# Redesigning a nanobody against an Actinomycetes transcriptional regulator

The target is a transcriptional regulator from Actinomycetes: MAETTTVPAPVADRLLDGLASSIGERGYRDTTVADVVRHARTSKRTFYQQFAGKDECLIELLRRNNADLIAAIAAAVDPDADWQAQIRQAVDAYIEHIDSRAAITLCWIREAPALGAVARPLHRQVMAELTELLVTLTGSAGFRRAGLAPVTPPLALILLGGLRELTALFVEDGRDVQGLAEPAVTAATALVGAR

The starting nanobody, numbered sequentially along its chain, is: DVQLVESGGGLVQPGGSLRLSCAASGDISSIFLIGWYRQAPGKQRELVATILRSGSIYYADSVKGRFTISRDNAKNTVYLQMNSLRPEDTAVYYCNAFVIRGPAGYVRYWGQGTLVTVSS

The two are predicted to dock like this:
Amino acid sequence: MAETTTVPAPVADRLLDGLASSIGERGYRDTTVADVVRHARTSKRTFYQQFAGKDECLIELLRRNNADLIAAIAAAVDPDADWQAQIRQAVDAYIEHIDSRAAITLCWIREAPALGAVARPLHRQVMAELTELLVTLTGSAGFRRAGLAPVTPPLALILLGGLRELTALFVEDGRDVQGLAEPAVTAATALVGAR
Amino acid sequence: DVQLVESGGGLVQPGGSLRLSCAASGDISSIFLIGWYRQAPGKQRELVATILRSGSIYYADSVKGRFTISRDNAKNTVYLQMNSLRPEDTAVYYCNAFVIRGPAGYVRYWGQGTLVTVSS
């Protein structure tokens, strides 16, 4: 897409929603194009007009999901709040995001890596954006008045990696993702504050 | 600094359309994301739509399928095409930029707001 974007086709969005529904019902691996179009209330012909296959549909669904996550975290964090409150705000936004999207989140963590070259550009983009967000958020007024420098990109990656693994384990075990809050806040506070 | 100027608001009947514009100027290379918030009378300001620097797009559920955000980098302008407008879309619409300030921080810039009224 060039610097000016066009209006997305409504049928493409319906297909992304259909894929999301099927992932929630049976998981990505067991989802077929027939399942996607059933949930989207359209046809396989329409699907193949929009996507080459379910993997390409998944990439666009995950791109949308990551943009939603970044926007939610950025909107939730008050840069003038105390740094511990900002960590809580970010974690709460993350948990709220995954609470309604647990299956898609698990798919991002466990299934997308198996797609290899198809998913590699998206993975690079998402990790760079999330890393930049964390570095940026930890440089706010609340962190500066506490004498804290922004996290480095390697430390941001360590925090993101730990959180994604813990999230995957909770979702795989059928545990309430609200239980992620205290471990995530504790770990983020310790990692950011120890510097 | 970044300056944001909104335009395009007005009175429209239910089911109608409007296009809002947000012209950005100043140190715009540091904008990480830019988008639209709205505030209805007596309500808190809510996020409507954003575009990340990468081009990735977010929409609030209440506007998905009806609103389209787009960006013209040659004009440094972000647009919000609002279709199928409803009375509950009545609000002051604000452009907002999340701007990275060097290695240590960020700032949000707000436009002045543009009023959208949806009424028969």

All structures and outcomes here are computed predictions, plausible but untested by experiment.

## L to P at position 33, Y to D at position 58

The first candidate puts proline at binder position 33 in CDR1 and aspartate at 58 in CDR2, and ranks worse than the starting design, our initial reference. Neither has a reliable placement on the target, so contacts cannot explain the difference.

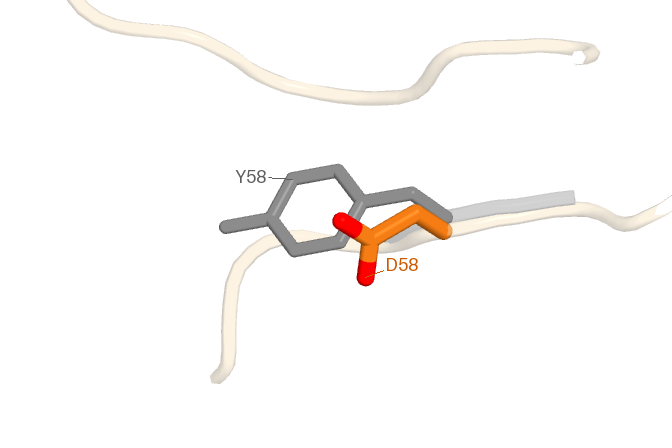
Y to D at position 58, with the old binder overlaid on the new pose, the old side chain gray and the new orange; target residues, otherwise blue, are too distant to appear. Throughout, dashed lines are the polar contacts of just the one model drawn; only those that persist from model to model count as bonds in the text.

## R to I at position 108

Isoleucine at binder position 108, in CDR3, ranks worse. A branched hydrocarbon replaces a flexible, positive side chain, and the binding mode remains uncertain.

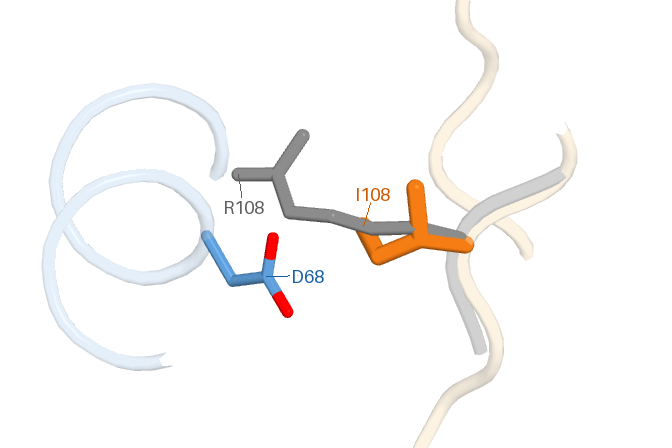
R to I at position 108 with target D68, the old binder overlaid on the new pose.

## Y to F at position 58, I to G at position 100

With F58 and G100, the binder ranks worse than the reference. CDR2 loses a hydroxyl and CDR3 a whole hydrophobic side chain, but their effects cannot be separated.

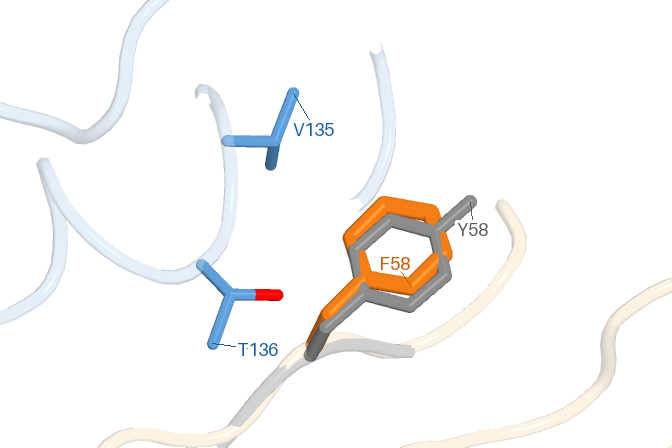
Y to F at position 58 with target V135 and T136, the old binder overlaid on the new pose.

## L to F at position 52, Y to F at position 58

Phenylalanine at both 52 and 58 ranks worse. The binder's CDR2 becomes more aromatic and less polar without finding a dependable place on the target.

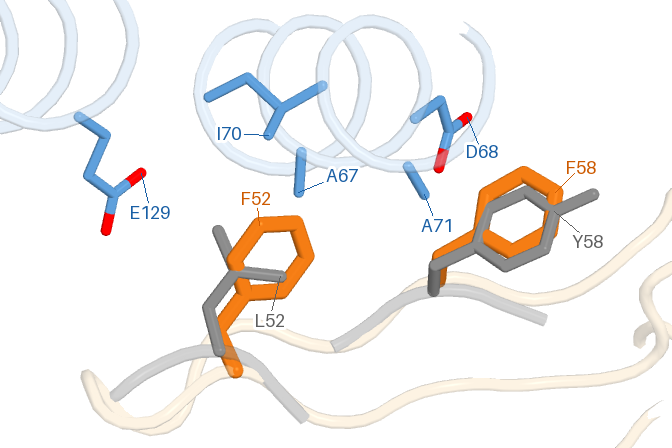
L to F at position 52 and Y to F at position 58, with target A67, D68, I70 and A71.

## S to Q at position 56

Exchanging the binder's S56 for glutamine gives a candidate that ranks worse. This CDR2 side chain stays polar and reaches farther, though what it reaches is unresolved.

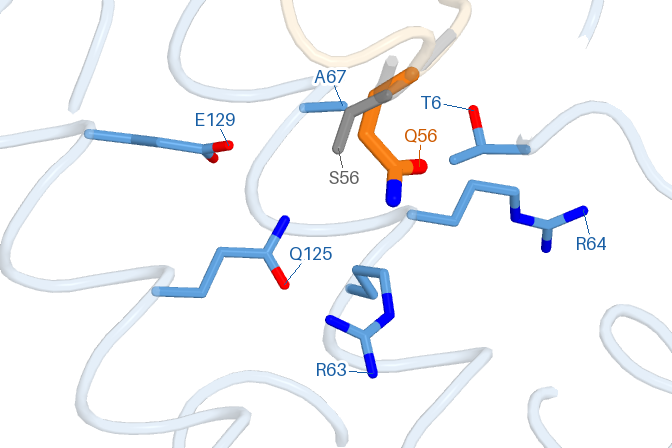
S to Q at position 56, with target R63, R64, A67, Q125 and E129.

## R to Y at position 108

Tyrosine in place of binder R108 ranks worse. Like isoleucine, the aromatic ring removes a positive charge and yields no trustworthy pose.

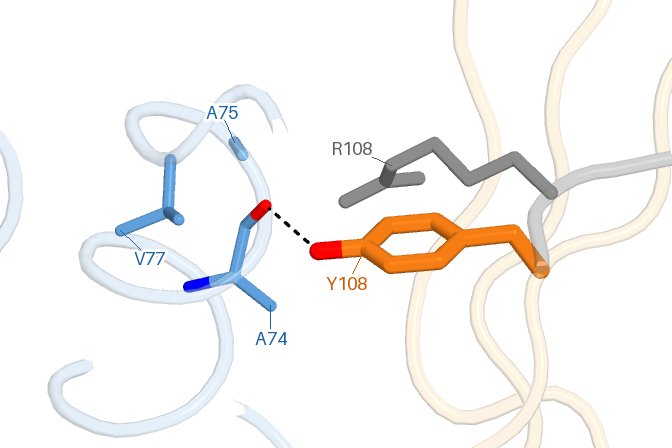
R to Y at position 108, with target A74, A75 and V77.

## F to H at position 32, R to G at position 108

Combining H32 with G108, the binder ranks worse. Histidine makes CDR1 more polar and glycine may loosen CDR3; either could be responsible.

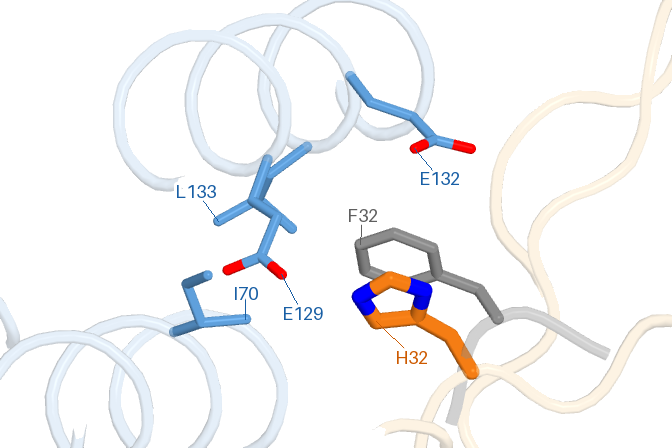
F to H at position 32, with target I70, E129, E132 and L133.

## F to R at position 32, Y to N at position 59

The candidate carrying R32 and N59 ranks worse. It gives up aromatic rings in CDR1 and CDR2, perhaps sacrificing packing surface, although no reliable contacts confirm this.

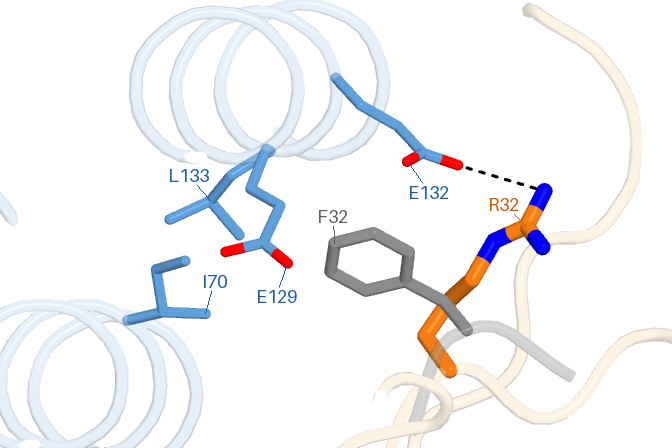
F to R at position 32, with target I70, E129, E132 and L133.

## F to Y at position 32, R to Q at position 53

Together, binder Y32 and Q53 rank worse. CDR1 keeps its ring and adds a hydroxyl, while CDR2 loses a positive charge. The docking is too uncertain to say which matters.

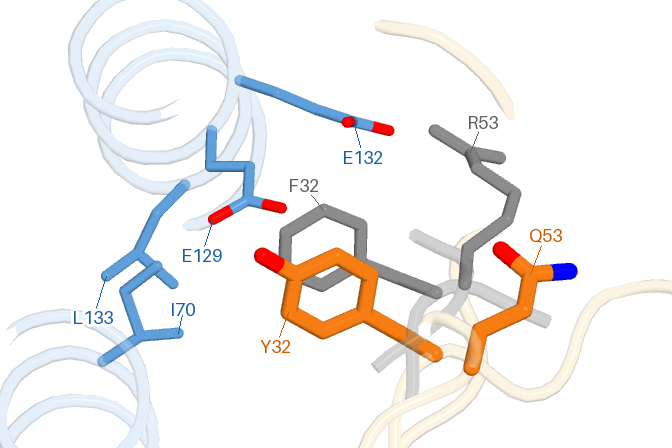
F to Y at position 32 and R to Q at position 53, with target I70, E129, E132 and L133.

## F to N at position 32, P to M at position 103

Given asparagine at 32 and methionine at 103, the binder ranks worse, having lost a CDR1 ring and a backbone restraint in CDR3. Every replacement of F32 so far is more polar, but each comes with a second substitution, so a preference for phenylalanine is only an inference.

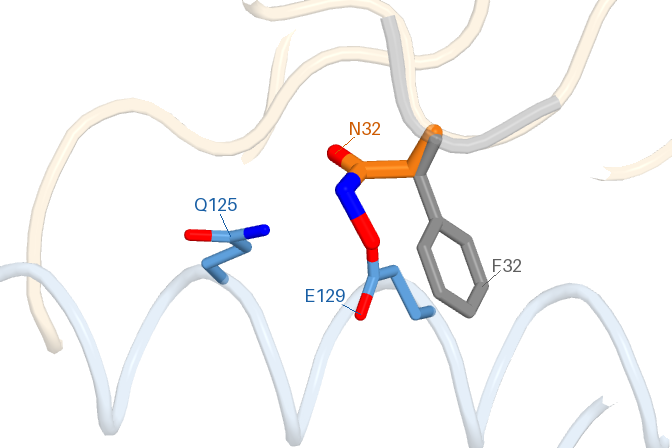
F to N at position 32 with target Q125 and E129, the old binder overlaid on the new pose.

## F to H at position 32, A to N at position 104

Pairing binder H32 with N104 ranks worse. Both CDR1 and CDR3 gain hydrogen-bonding groups, yet no well-defined interface emerges.

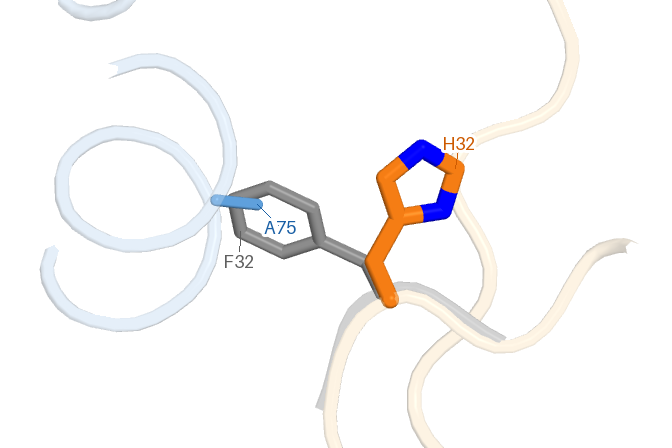
F to H at position 32 with target A75, the old binder overlaid on the new pose.

## L to F at position 52, V to I at position 107

A binder with F52 and I107 ranks worse than the reference, which is still the starting design. Extra hydrophobic bulk in CDR2 and CDR3 leaves the pose unsettled.

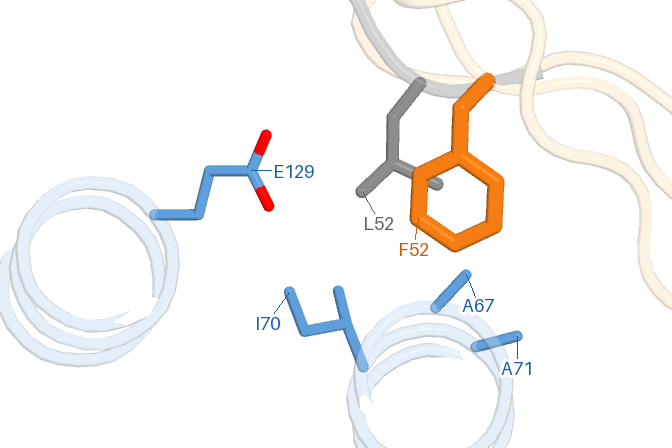
L to F at position 52, with target A67, I70, A71 and E129.

## Y to S at position 59, Y to P at position 106

With serine at 59 and proline at 106, the candidate ranks better and becomes the reference. The binder now has a defined pose, in which P106 in CDR3 nestles against target P79, T136, L137 and S140. Binder S59, in CDR2, makes no consistent contact.

Proline's compact ring plausibly suits this partly hydrophobic patch, and its restricted backbone may help shape the loop. Serine could still contribute indirectly, so the credit belongs to the pair, and both carry forward.

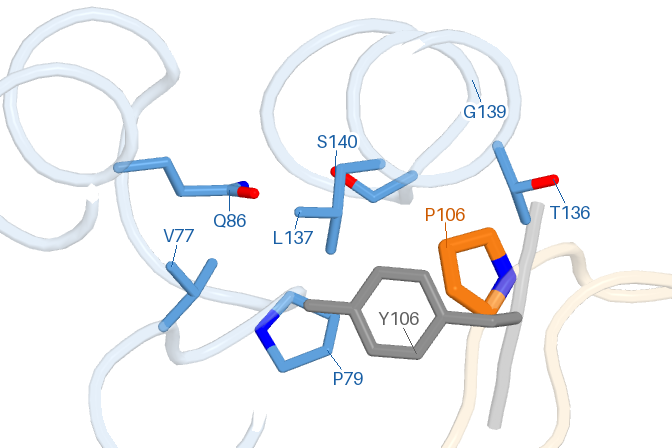
Y to P at position 106, with target V77, P79, T136, L137 and S140.

## L to E at position 52, F to Y at position 98

Introducing E52 and Y98 makes the binder rank far worse. In the reference, binder L52 rests against target A67 and I70, and binder F98, in CDR3, against target A74. After the substitutions, the pose is no longer reliable.

Those target side chains are all nonpolar and offer no partner for a carboxylate or hydroxyl. Burying either group is probably costly, though the blame cannot be divided.

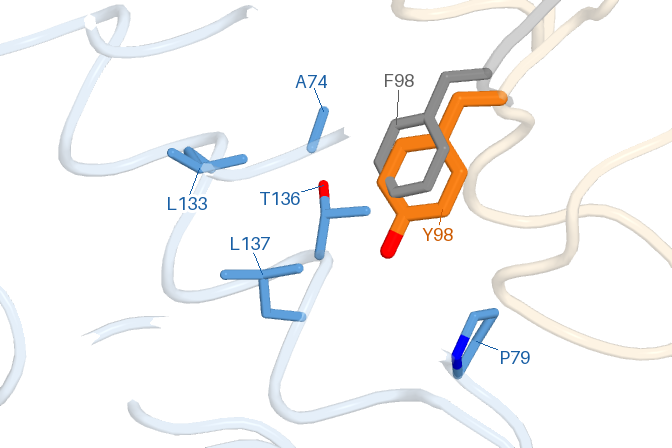
F to Y at position 98, with target A74, P79, L133, T136 and L137.

## R to H at position 108

Histidine at binder position 108 ranks far better, joining S59 and P106 in the new reference. Arginine hydrogen-bonds to the backbone of target A74 and A75 and lies against A75; histidine keeps only the bond to A74. Elsewhere, binder L47 gains packing with target A71 and binder R101 with target E132, while binder F32 loses contact with target E129.

The local contacts alone do not explain so large a gain. Perhaps a shorter side chain that still bonds to the backbone lets the rest of the binder seat better. Isoleucine and glycine lack such a bonding group, and tyrosine is longer, although all three appear only on the starting background, and glycine with a second substitution.

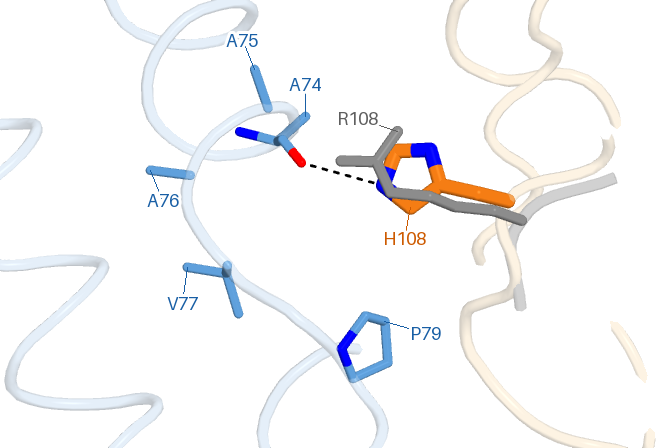
R to H at position 108, with target A74, A75, A76, V77 and P79.

## R to L at position 101, P to Y at position 106

Leucine at 101, with tyrosine restored at 106, ranks far worse. Binder R101 lies against target E132 and forms a salt bridge with it, whereas L101 finds no lasting partner. Binder Y106 still touches target P79, T136 and L137, losing S140 but adding a hydrogen bond to the backbone of V77.

Other contacts shift too: binder F32 gains target E132, binder F98 gains target T136 and L137, and binder I57 loses target V7. The missing salt bridge is a plausible cause of the drop, but the bulkier tyrosine may share responsibility. Neither substitution is kept.

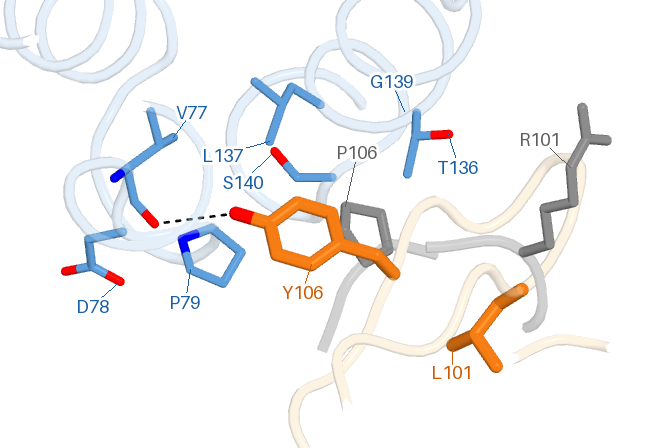
P to Y at position 106 and R to L at position 101, with target V77, P79, T136, L137 and S140.

## G to R at position 102, P to G at position 103

The candidate with R102 and G103 ranks far worse than the reference. Neither CDR3 position touches the target consistently, before or after, yet neighboring binder R101 loses both its packing and its salt bridge with target E132.

Glycine permits unusual backbone angles and proline restricts them, so the original pair may form a turn that aims R101 at its partner.

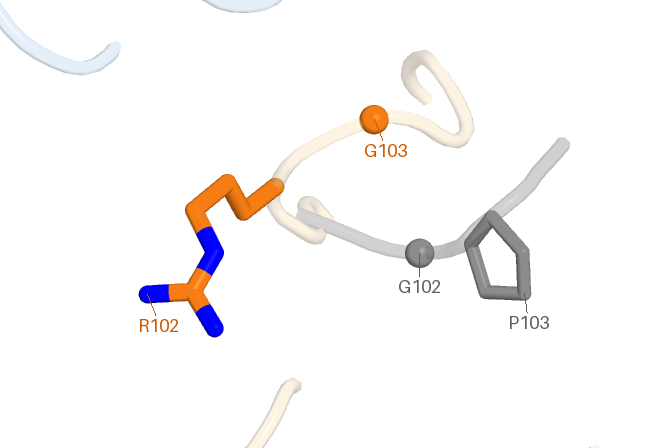
G to R at position 102 and P to G at position 103, the old binder overlaid on the new pose, with no target residue near enough to draw.

## What this target wants from a binder

The best design carries Y to S at position 59, Y to P at position 106 and R to H at position 108. It ranks far better than the start and has a confidently predicted interface.

Its sequence is: DVQLVESGGGLVQPGGSLRLSCAASGDISSIFLIGWYRQAPGKQRELVATILRSGSIYSADSVKGRFTISRDNAKNTVYLQMNSLRPEDTAVYYCNAFVIRGPAGPVHYWGQGTLVTVSS

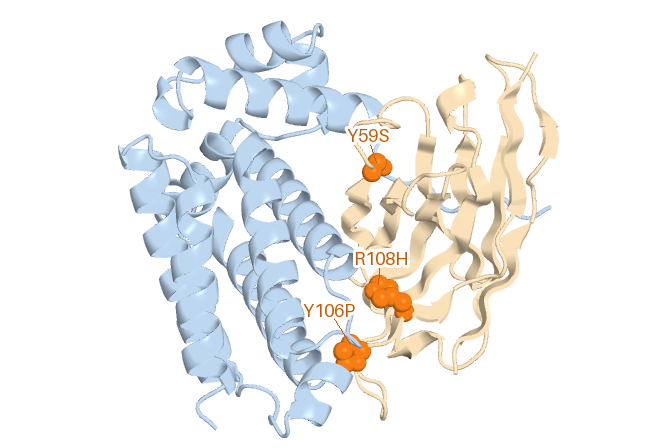
The final complex, with the target pale blue, the binder pale orange and side chains that differ from the start as orange spheres.

The predictions favor hydrophobic and aromatic side chains against the target's helices. Binder F32 meets target I70 and L133, binder L52 meets target A67 and I70, and binder F98 covers target A74. Binder Y58 lies against target D68 and A71, and binder I100 against target E132 and T136. The nanobody's framework contributes too, with Y37 on target A75 and L47 on target A71.

The target's acidic patch appears to suit positive and polar partners: binder R53 and R101 form salt bridges with target E132, and binder S54 hydrogen-bonds to target E129. In CDR3, the predictions favor histidine at 108, bonded to the backbone of target A74, and compact proline at 106 beside target P79 and L137, though that proline is only assessed alongside binder S59.

The paired substitutions suggest avoiding added polarity at binder positions 32, 52 and 98, loss of the positive charge at 101, and disruption of G102 and P103, which seem to support the interface without steadily touching it.